# Recognition of a JAB domain-containing protein by a minibinder

The target was a JAB domain-containing protein from Nitrososphaerota.

Target sequence: MRRVVFKKDVLVGLLEISRNLHPREAIVLLRGKEVGQDIILEEVLLAPASIYGEGFSGFRLDMLSMDFSLVGVAHSHPSGIPVPSVEDLNNMIGRVLVIVAAPYSGEDCVVAYNSRGERLQVVVESSGG

Starting minibinder: QREREERERARRKFRKVRRALRTLRDKLRDFKRNHGGADSREDLEFLEQFYDLVSNLFDNRISDDNVDFFRFLESQLKLLFKGLDRLEEEAAAQ

Here is the predicted structure of the unmutated complex.
């Protein structure tokens, strides 16, 4: 099974963003790399959901990240339902869609999917010092 | 013992993040004063919104002892500084 590997700061960041925006949906981009069967999530590209979801043009996501290391997108689900909508899948960027479901309390609230809506294994690693 | 060392690391990162937020706030304010023209308005507003979000996450932190949270904030601040550098470069090319 293909794995999605979260650095601990990425996981903590996603949970904190989701909790702070609740009950509004957070939509953020994920940078990382593919190593064998693993998709390594190295960084969150934080922006207000209204900016990403509304055809963000002024500063452009390209001004924040100019390389092709975008590997996916994360959505928070205030409903607590950890399943992507058809719209979430159709609007994916990259190879992985991460859903962070309320109550955003830990890794159990995080689920990952590929572009076909198939669930991927979630692994959390410790951040280095 | 280990918990104490981790707490100390988190406190160092806390101070570093706080200092970086202050520096970024001052830089955004200075840019707005010097380059508040229409050409950069949307980009500046994006950076201000991004800064406000990061600043709010810092202010609303659950704990001062979570090193991973402060690493996350550092990563966002690096992006903010990069974005501001680009905006300053574009303004200077005008």
């Amino acid at each position: 099974m293909r794995r999605v590997v979260f650095k601990k700061d990425v996981l903590v960041g996603l949970l904190e963003i989701s909790r702070n925006l609740h009950p509004r949906e957070a939509i953020v981009l994920l940078r990382g790399k593919e190593v064998g069967q693993d998709i390594i999530l190295e960084e969150v590209l934080l922006a207000p959901a209204s900016i990403y979801g509304e055809g963000f043009s002024g500063f452009r996501l390209d001004m924040l990240s100019m390389d092709f290391s975008l590997v996916g997108v994360a959505h928070s689900h205030p409903s607590g339902i950890p399943v992507p909508s058809v719209e979430d899948l159709n609007n994916m960027i990259g190879r992985v869609l991460v859903i962070v479901a309320a109550p955003y309390s830990g890794e159990d609230c995080v689920v990952a999917y590929n572009s076909r809506g198939e669930r991927l294994q979630v692994v959390v690693e410790s951040s280095g010092g | 013992q280990r918990e104490r060392e981790e707490r100390e690391r988190a406190r160092r990162k806390f101070r570093k993040v706080r200092r970086a937020l202050r520096t970024l706030r001052d830089k955004l304010r200075d840019f707005k004063r010097n380059h508040g023209g229409a050409d950069s308005r949307e980009d500046l507003e994006f950076l201000e919104q991004f800064y406000d979000l990061v600043s709010n996450l810092f202010d609303n932190r659950i704990s001062d002892d979570n090193v991973d949270f402060f690493r996350f904030l550092e990563s966002q601040l690096k992006l903010l500084f990069k974005g501001l550098d680009r905006l300053e470069e574009e303004a200077a090319a005008q």

All structures and changes in binding described here were predicted by computer, and none was measured at the bench.

## Aromatic positions on the binding face

The first candidate, with Phe46 to Tyr and Leu47 to Phe in the binder's second helix, was predicted to bind more avidly than the starting sequence. Phe46 had rested against target Ala47, Ile51 and Leu64, whereas the tyrosine met Pro48, Arg60 and Leu64. Leu47 had lacked a regular partner, but the larger phenylalanine reached target Met63 and Leu64. Fuller coverage of this hydrophobic patch may have helped, although neither replacement could be credited alone. This candidate became the parent sequence.

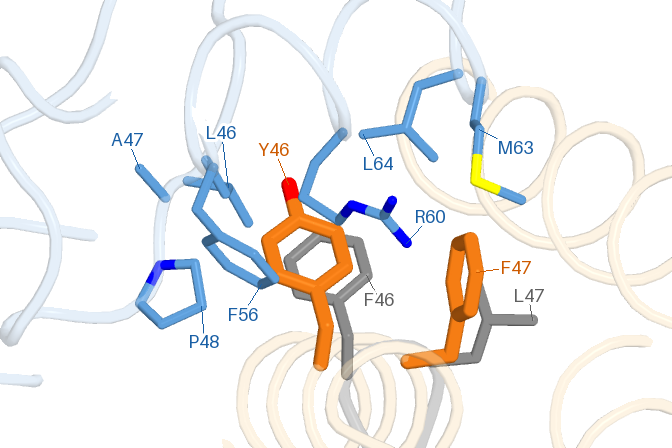
Phe46 to Tyr and Leu47 to Phe near target Pro48, Arg60, Met63 and Leu64, with old side chains gray, new ones orange and target residues blue. The close-ups each come from a single predicted structure, whose polar contacts are dashed; a bond that most other predictions lack is treated as absent in the text.

Given Tyr46 to Phe and, in the third helix, Arg86 to Glu, predicted binding dropped sharply. The ring at 46 stayed against target Pro48 and Leu64, exchanging Arg60 for Phe59. Glu86 still touched target Met63 but lost the arginine's hydrogen bond to the Asp62 backbone. Placing a negative charge near that aspartate was a plausible cause, and the parent was retained.

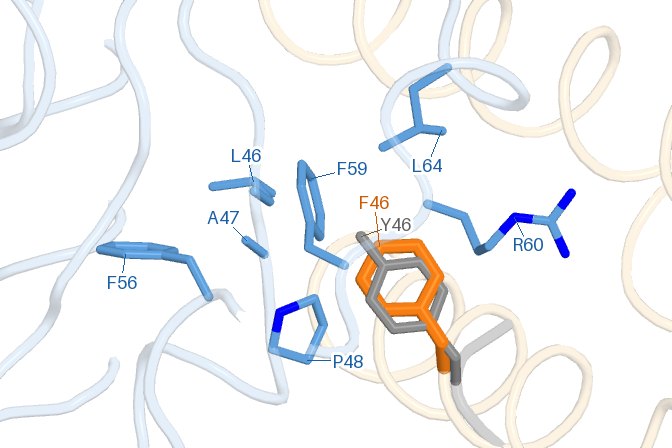
Tyr46 to Phe beside target Pro48, Phe59, Arg60 and Leu64.

The computed outcome of Phe69 to Tyr and Arg71 to Lys, both in the third helix, was a loss of binding. Tyr69 lay against target Val12 and Glu16 as the phenylalanine had, while Lys71 only grazed Asp9, on which the arginine had leaned. The added hydroxyl may have been awkward to accommodate, but these small differences did not settle the cause. Neither replacement was kept.

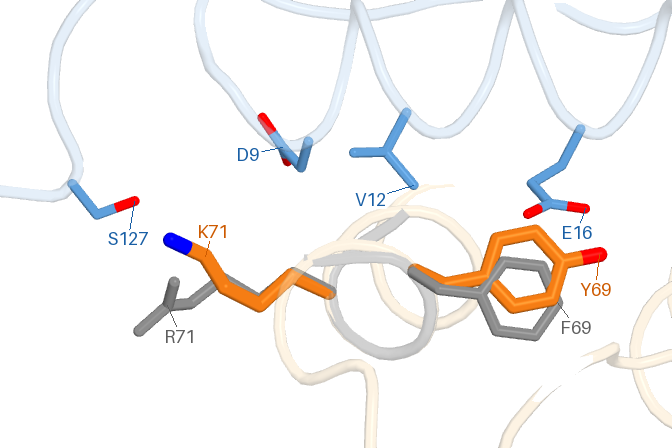
Phe69 to Tyr and Arg71 to Lys opposite target Asp9, Val12 and Glu16.

With Phe50 to Tyr and Leu53 to Phe in the second helix, modelled binding got better. Tyr50 preserved contact with target Leu46 and Leu64 and added a hydrogen bond to the Leu46 backbone. Leu53 had met only Leu46, but Phe53 also extended to Ile17 and Leu21 on a target helix. Either the polar anchor or the broader hydrophobic contact could have contributed. The candidate, now carrying Tyr46, Phe47, Tyr50 and Phe53, became the parent sequence.

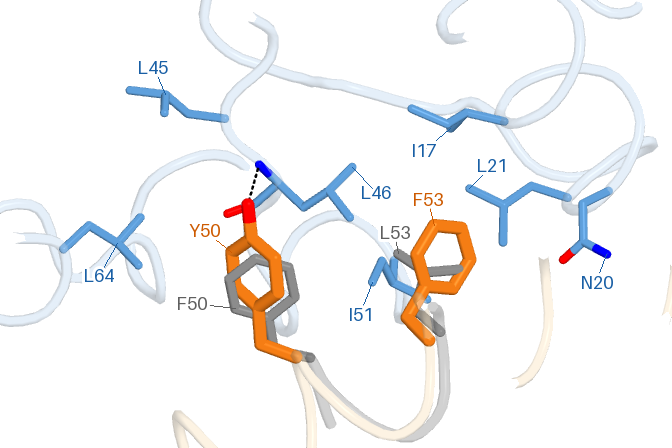
Phe50 to Tyr and Leu53 to Phe among target Ile17, Leu21, Leu46 and Leu64.

## The rim and the target's strand edge

For Arg9 to Glu and Glu42 to Pro, predicted binding was steady. Binder position 9, in the first helix, stood clear of the target in both forms, and the proline gave up only a glancing contact with target Arg60. The salt bridge from binder Asp43 to Arg60 also disappeared, suggesting that it was dispensable. The parent was unchanged.

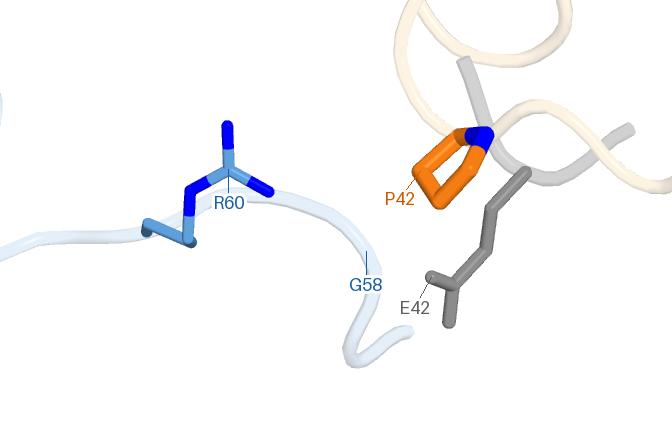
Glu42 to Pro near target Gly58 and Arg60.

In the model, the candidate bearing Val54 to Lys and Gln76 to Ile seemed to bind far less strongly than the parent. Binder Val54 had brushed target Leu46, while Gln76 had lain against it and hydrogen-bonded to the backbone of Val44, in a strand. Isoleucine cannot make that bond, and lysine brought charge toward a hydrophobic surface. Either might have mattered, but the discarded candidate could not be placed reliably on the target, so its contacts were unknown.

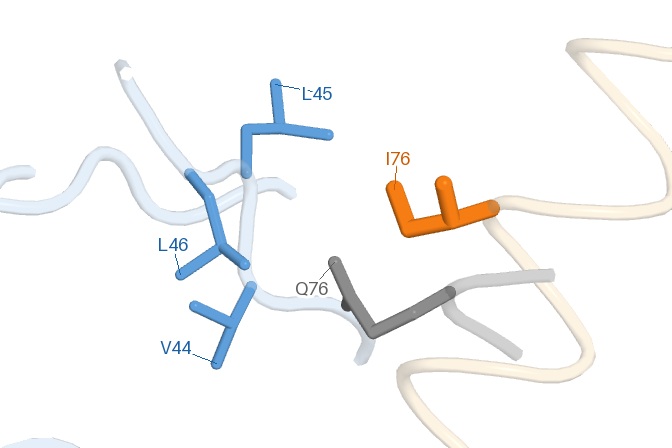
Gln76 to Ile beside target Val44, Leu45 and Leu46, with the variant superimposed on the parent's pose.

The candidate with Tyr50 to His and Gln76 to Ser was likely to bind much less avidly than the parent. His50 still met target Leu46 but lost both the backbone hydrogen bond and contact with Leu64. The short Ser76 no longer bonded to target Val44 and scarcely reached Leu46. This second steep fall involving Gln76 suggested that its length and amide mattered, although it was never replaced alone. The parent stood.

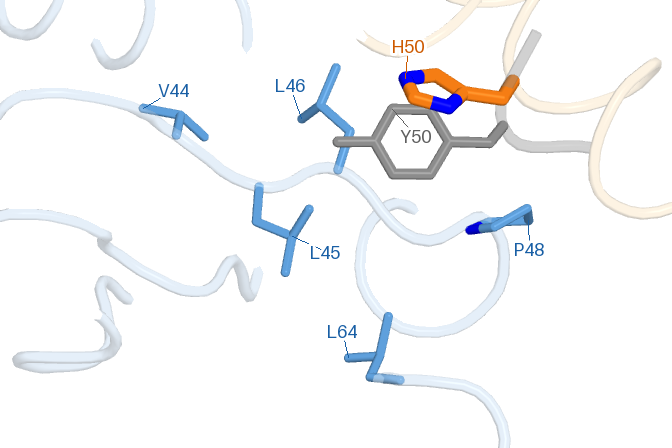
Tyr50 to His near target Val44, Leu46 and Leu64.

Given Ser40 to Phe and Glu42 to Pro, early in the second helix, computed binding stayed level. Neither serine nor phenylalanine at 40 engaged the target, and the proline again removed only a faint contact with target Arg60. A large ring apparently offered nothing without a surface to cover, and the pair was not adopted.

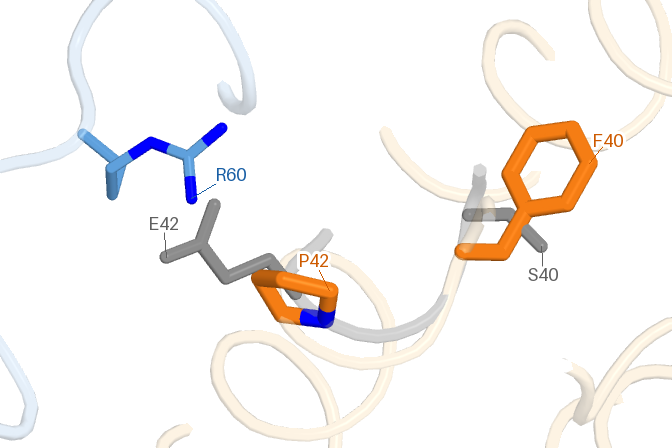
Ser40 to Phe and Glu42 to Pro near target Arg60.

The predicted outcome of Tyr50 to Leu and Arg86 to Tyr was no real change in binding. Leu50 gave up the backbone hydrogen bond and target Leu64 but fitted against Leu46, Ala47 and Pro48. Arg86 had bonded to target Ser65 and the backbone of Asp62 and Met63; Tyr86 bonded to Asp62 and leaned on it and Met63. Position 50 thus seemed able to manage with hydrophobic contact alone, and position 86 with a neutral hydrogen-bond donor. The parent was kept.

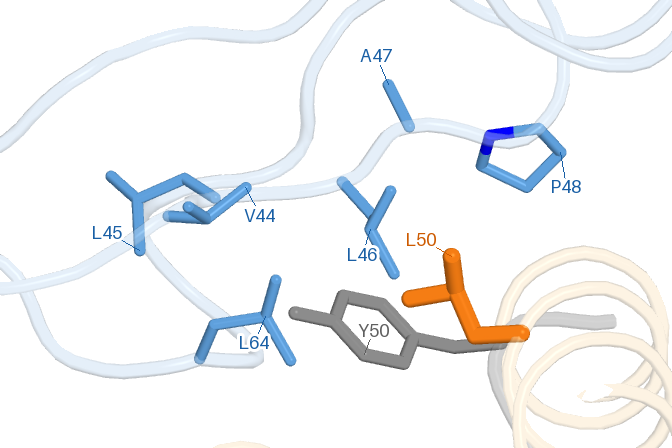
Tyr50 to Leu beside target Leu46, Ala47, Pro48 and Leu64.

With Arg7 to Ala and Ile62 to Arg, modelled binding stayed where it was. Binder position 7 lay away from the interface. Ile62, in a binder loop, had skimmed target Glu16 and Arg19, and its replacement found no lasting partner. Neighbouring binder Arg61 formed a salt bridge with Glu16, but there was no net gain and neither replacement was carried forward.

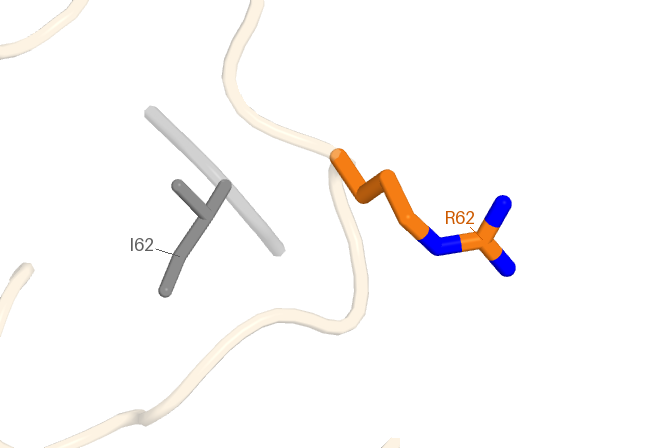
Ile62 to Arg, with the parent superimposed on the new pose and no target residue close enough to draw.

## Where the target's helix meets its strand

For Gln49 to Tyr and Phe72 to Leu, predicted binding was much lower. Tyr49 touched target Pro48, as the glutamine had. Phe72, in the third helix, had spanned target Asp9, Gly13, Ile17 and Val44, whereas leucine reached only Gly13 and Leu46. The binder moved on the target, and its Phe53 left Ile17. Because glycine has no side chain, Gly13 probably left a hollow that a broad ring filled better than leucine. The candidate was set aside.

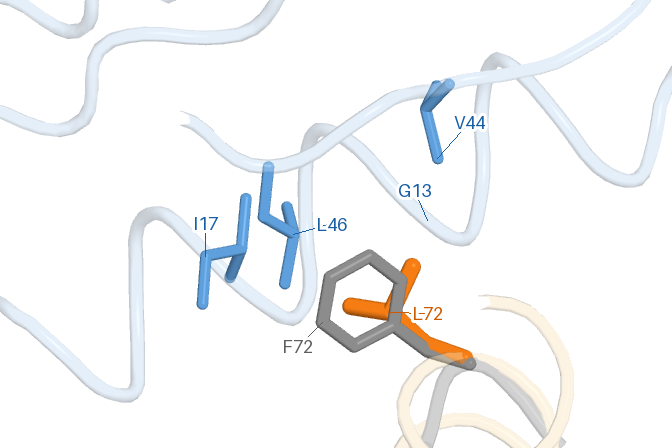
Phe72 to Leu among target Gly13, Ile17, Val44 and Leu46, with the parent superimposed on the new pose.

The candidate carrying Arg71 to Ala and Leu79 to Gln seemed, by prediction, to bind about as strongly as the parent, which was retained. Ala71 all but lost target Asp9. Leu79 had rested against target Glu43 and Leu45; the glutamine left Leu45 and hydrogen-bonded to Glu43 and the Val44 backbone, so this strand apparently accepted polar partners too. Tolerance of Ala71 also pointed to Tyr69 as the likelier cause of the earlier loss with Lys71.

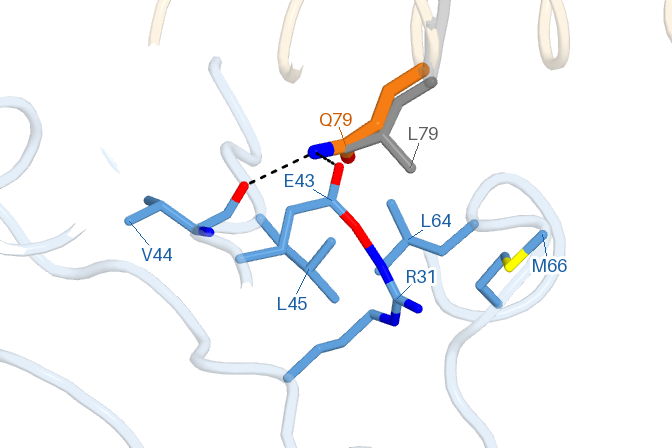
Leu79 to Gln beside target Glu43, Val44 and Leu45.

The candidate with Phe47 to Trp and Phe53 to Tyr was expected to bind about as well as the parent. Trp47 met target Met63, just as the smaller ring had. Tyr53 held target Ile17 and Leu46 while trading Leu21 for Ile51. Both sites evidently had room for larger aromatics, but with no advantage the parent remained.

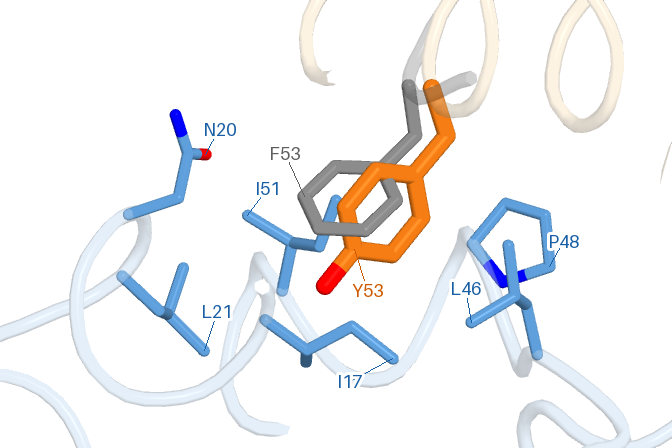
Phe53 to Tyr among target Ile17, Leu21, Leu46 and Ile51.

Given Phe72 to Leu and Leu87 to Tyr, predicted binding dropped. Tyr87 reached target Met63, which the leucine had not engaged. Leu72 touched target Gly13, Ile17 and Leu46 but lost Asp9 and Val44. The binder again settled differently, and its Tyr50 slid from target Leu46 to Leu45. A loss and a displacement with different accompanying replacements strengthened the inference that Phe72 seated the binder. The parent was kept.

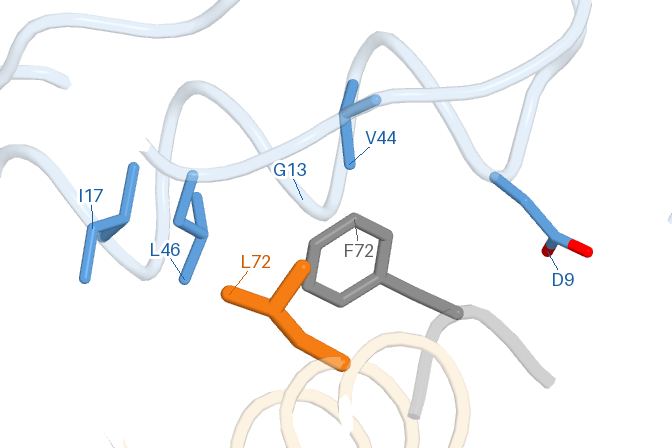
Phe72 to Leu near target Asp9, Gly13, Ile17, Val44 and Leu46.

## Along the binder's second helix

The computed outcome of Phe47 to Leu and Phe53 to Leu was no appreciable change in binding. Leu47 maintained contact with target Met63, while Leu53 lost Ile17 and Leu21 but lay against Leu46 and Ile51. These reversions were not adopted, yet they suggested that the earlier gains did not require rings at 47 and 53 once Tyr46 and Tyr50 were present.

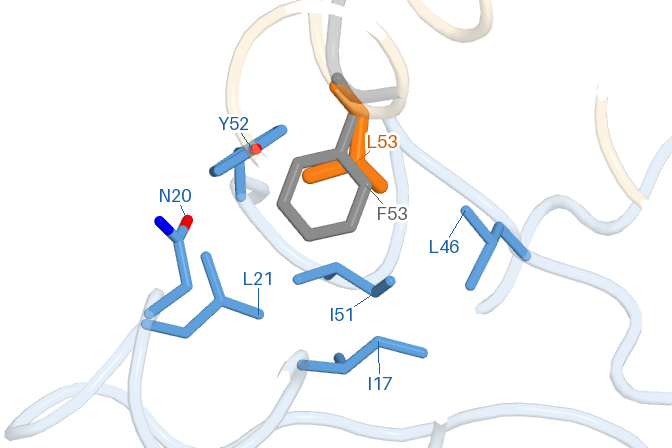
Phe53 to Leu among target Ile17, Leu21, Leu46 and Ile51.

With Tyr46 to Asp and Phe47 to Met, modelled binding held its level, and the parent stood. Met47 took over the contact with target Met63. Asp46 abandoned target Pro48, Arg60, Met63 and Leu64 and touched only Phe59. The contacts did not explain why so extensive a loss was tolerated.

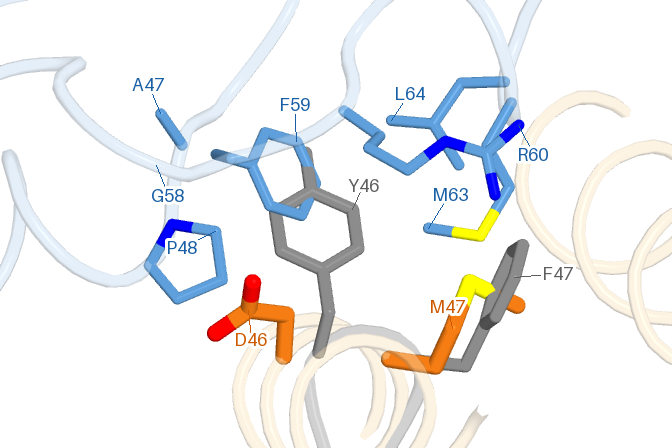
Tyr46 to Asp and Phe47 to Met near target Pro48, Phe59, Arg60, Met63 and Leu64.

For Phe47 to Leu and Asn66 to Asp, predicted binding was steady. Leucine again sufficed against target Met63, and binder loop position 66 only grazed target Val12 in either form. Binder Arg86 lost its hydrogen bonds to Ser65 and the Met63 backbone, which therefore seemed nonessential. Neither replacement was retained.

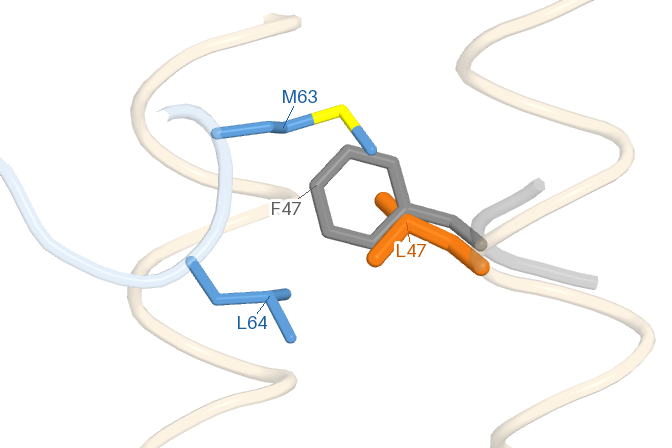
Phe47 to Leu beside target Met63 and Leu64.

In the model, the candidate with Tyr46 to Phe and Asn56 to Asp seemed to bind about as strongly as the parent. Phe46 reproduced the tyrosine's contacts, while Asp56 lost the hydrogen bond to target Asn20. Tolerance of Phe46 implicated Glu86 in the earlier steep loss, although the parent had changed in between. This pair was not kept either.

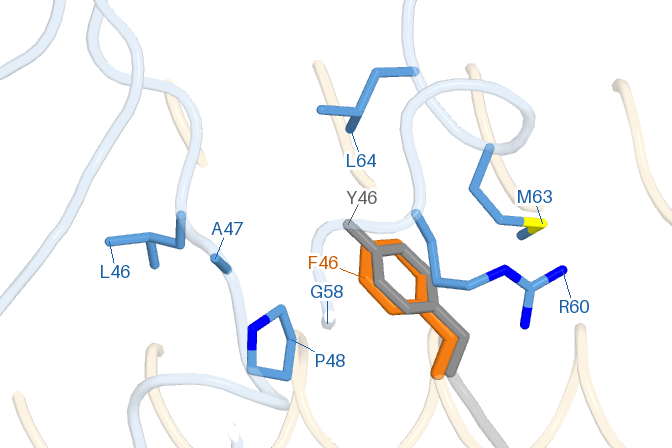
Tyr46 to Phe against target Pro48, Arg60, Met63 and Leu64.

## What the target favored

The best design overall combined Phe46 to Tyr, Leu47 to Phe, Phe50 to Tyr and Leu53 to Phe. It was predicted to bind far better than the starting sequence, through a confidently modelled interface.

Final sequence: QREREERERARRKFRKVRRALRTLRDKLRDFKRNHGGADSREDLEYFEQYYDFVSNLFDNRISDDNVDFFRFLESQLKLLFKGLDRLEEEAAAQ

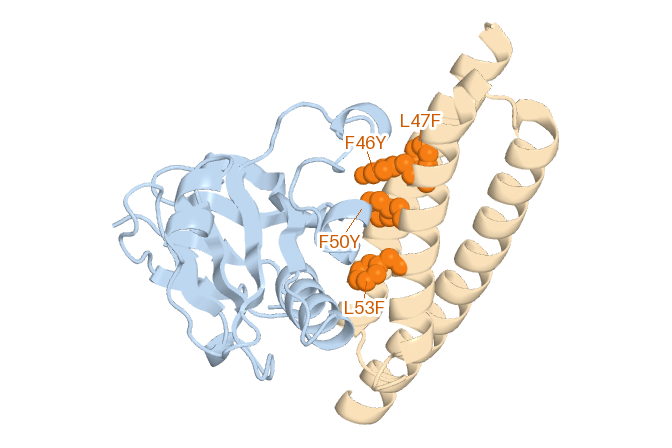
The final complex, with the target pale blue, the binder pale orange and side chains differing from the start as orange spheres.

The predictions favored a broad hydrophobic face on the binder's second helix, with positions 46, 47, 50 and 53 covering target Ile17, Leu21, Leu46, Pro48, Met63 and Leu64. Aromatic residues served well, but no individual ring appeared indispensable. Positions 47 and 53 accepted aliphatic or aromatic side chains, position 50 accepted tyrosine or leucine, and position 46 tolerated even aspartate.

The third helix appeared more exacting, though every inference rested on paired replacements. The predictions favored phenylalanine at 72 over target Gly13, glutamine at 76 to bond with the Val44 backbone, and a hydrogen-bond donor such as arginine or tyrosine at 86, near target Asp62. Less certainly, they preferred phenylalanine to tyrosine at 69. Binder positions 71 and 79 were permissive, and changes at the rim brought no gain.

The replacements to avoid, on these predictions, were leucine at 72, isoleucine or serine at 76, and a negative charge at 86. Tyr49, His50, Lys54, Lys71 and Tyr87 remained in doubt, since each appeared only in a candidate with lower predicted binding, alongside another plausible cause.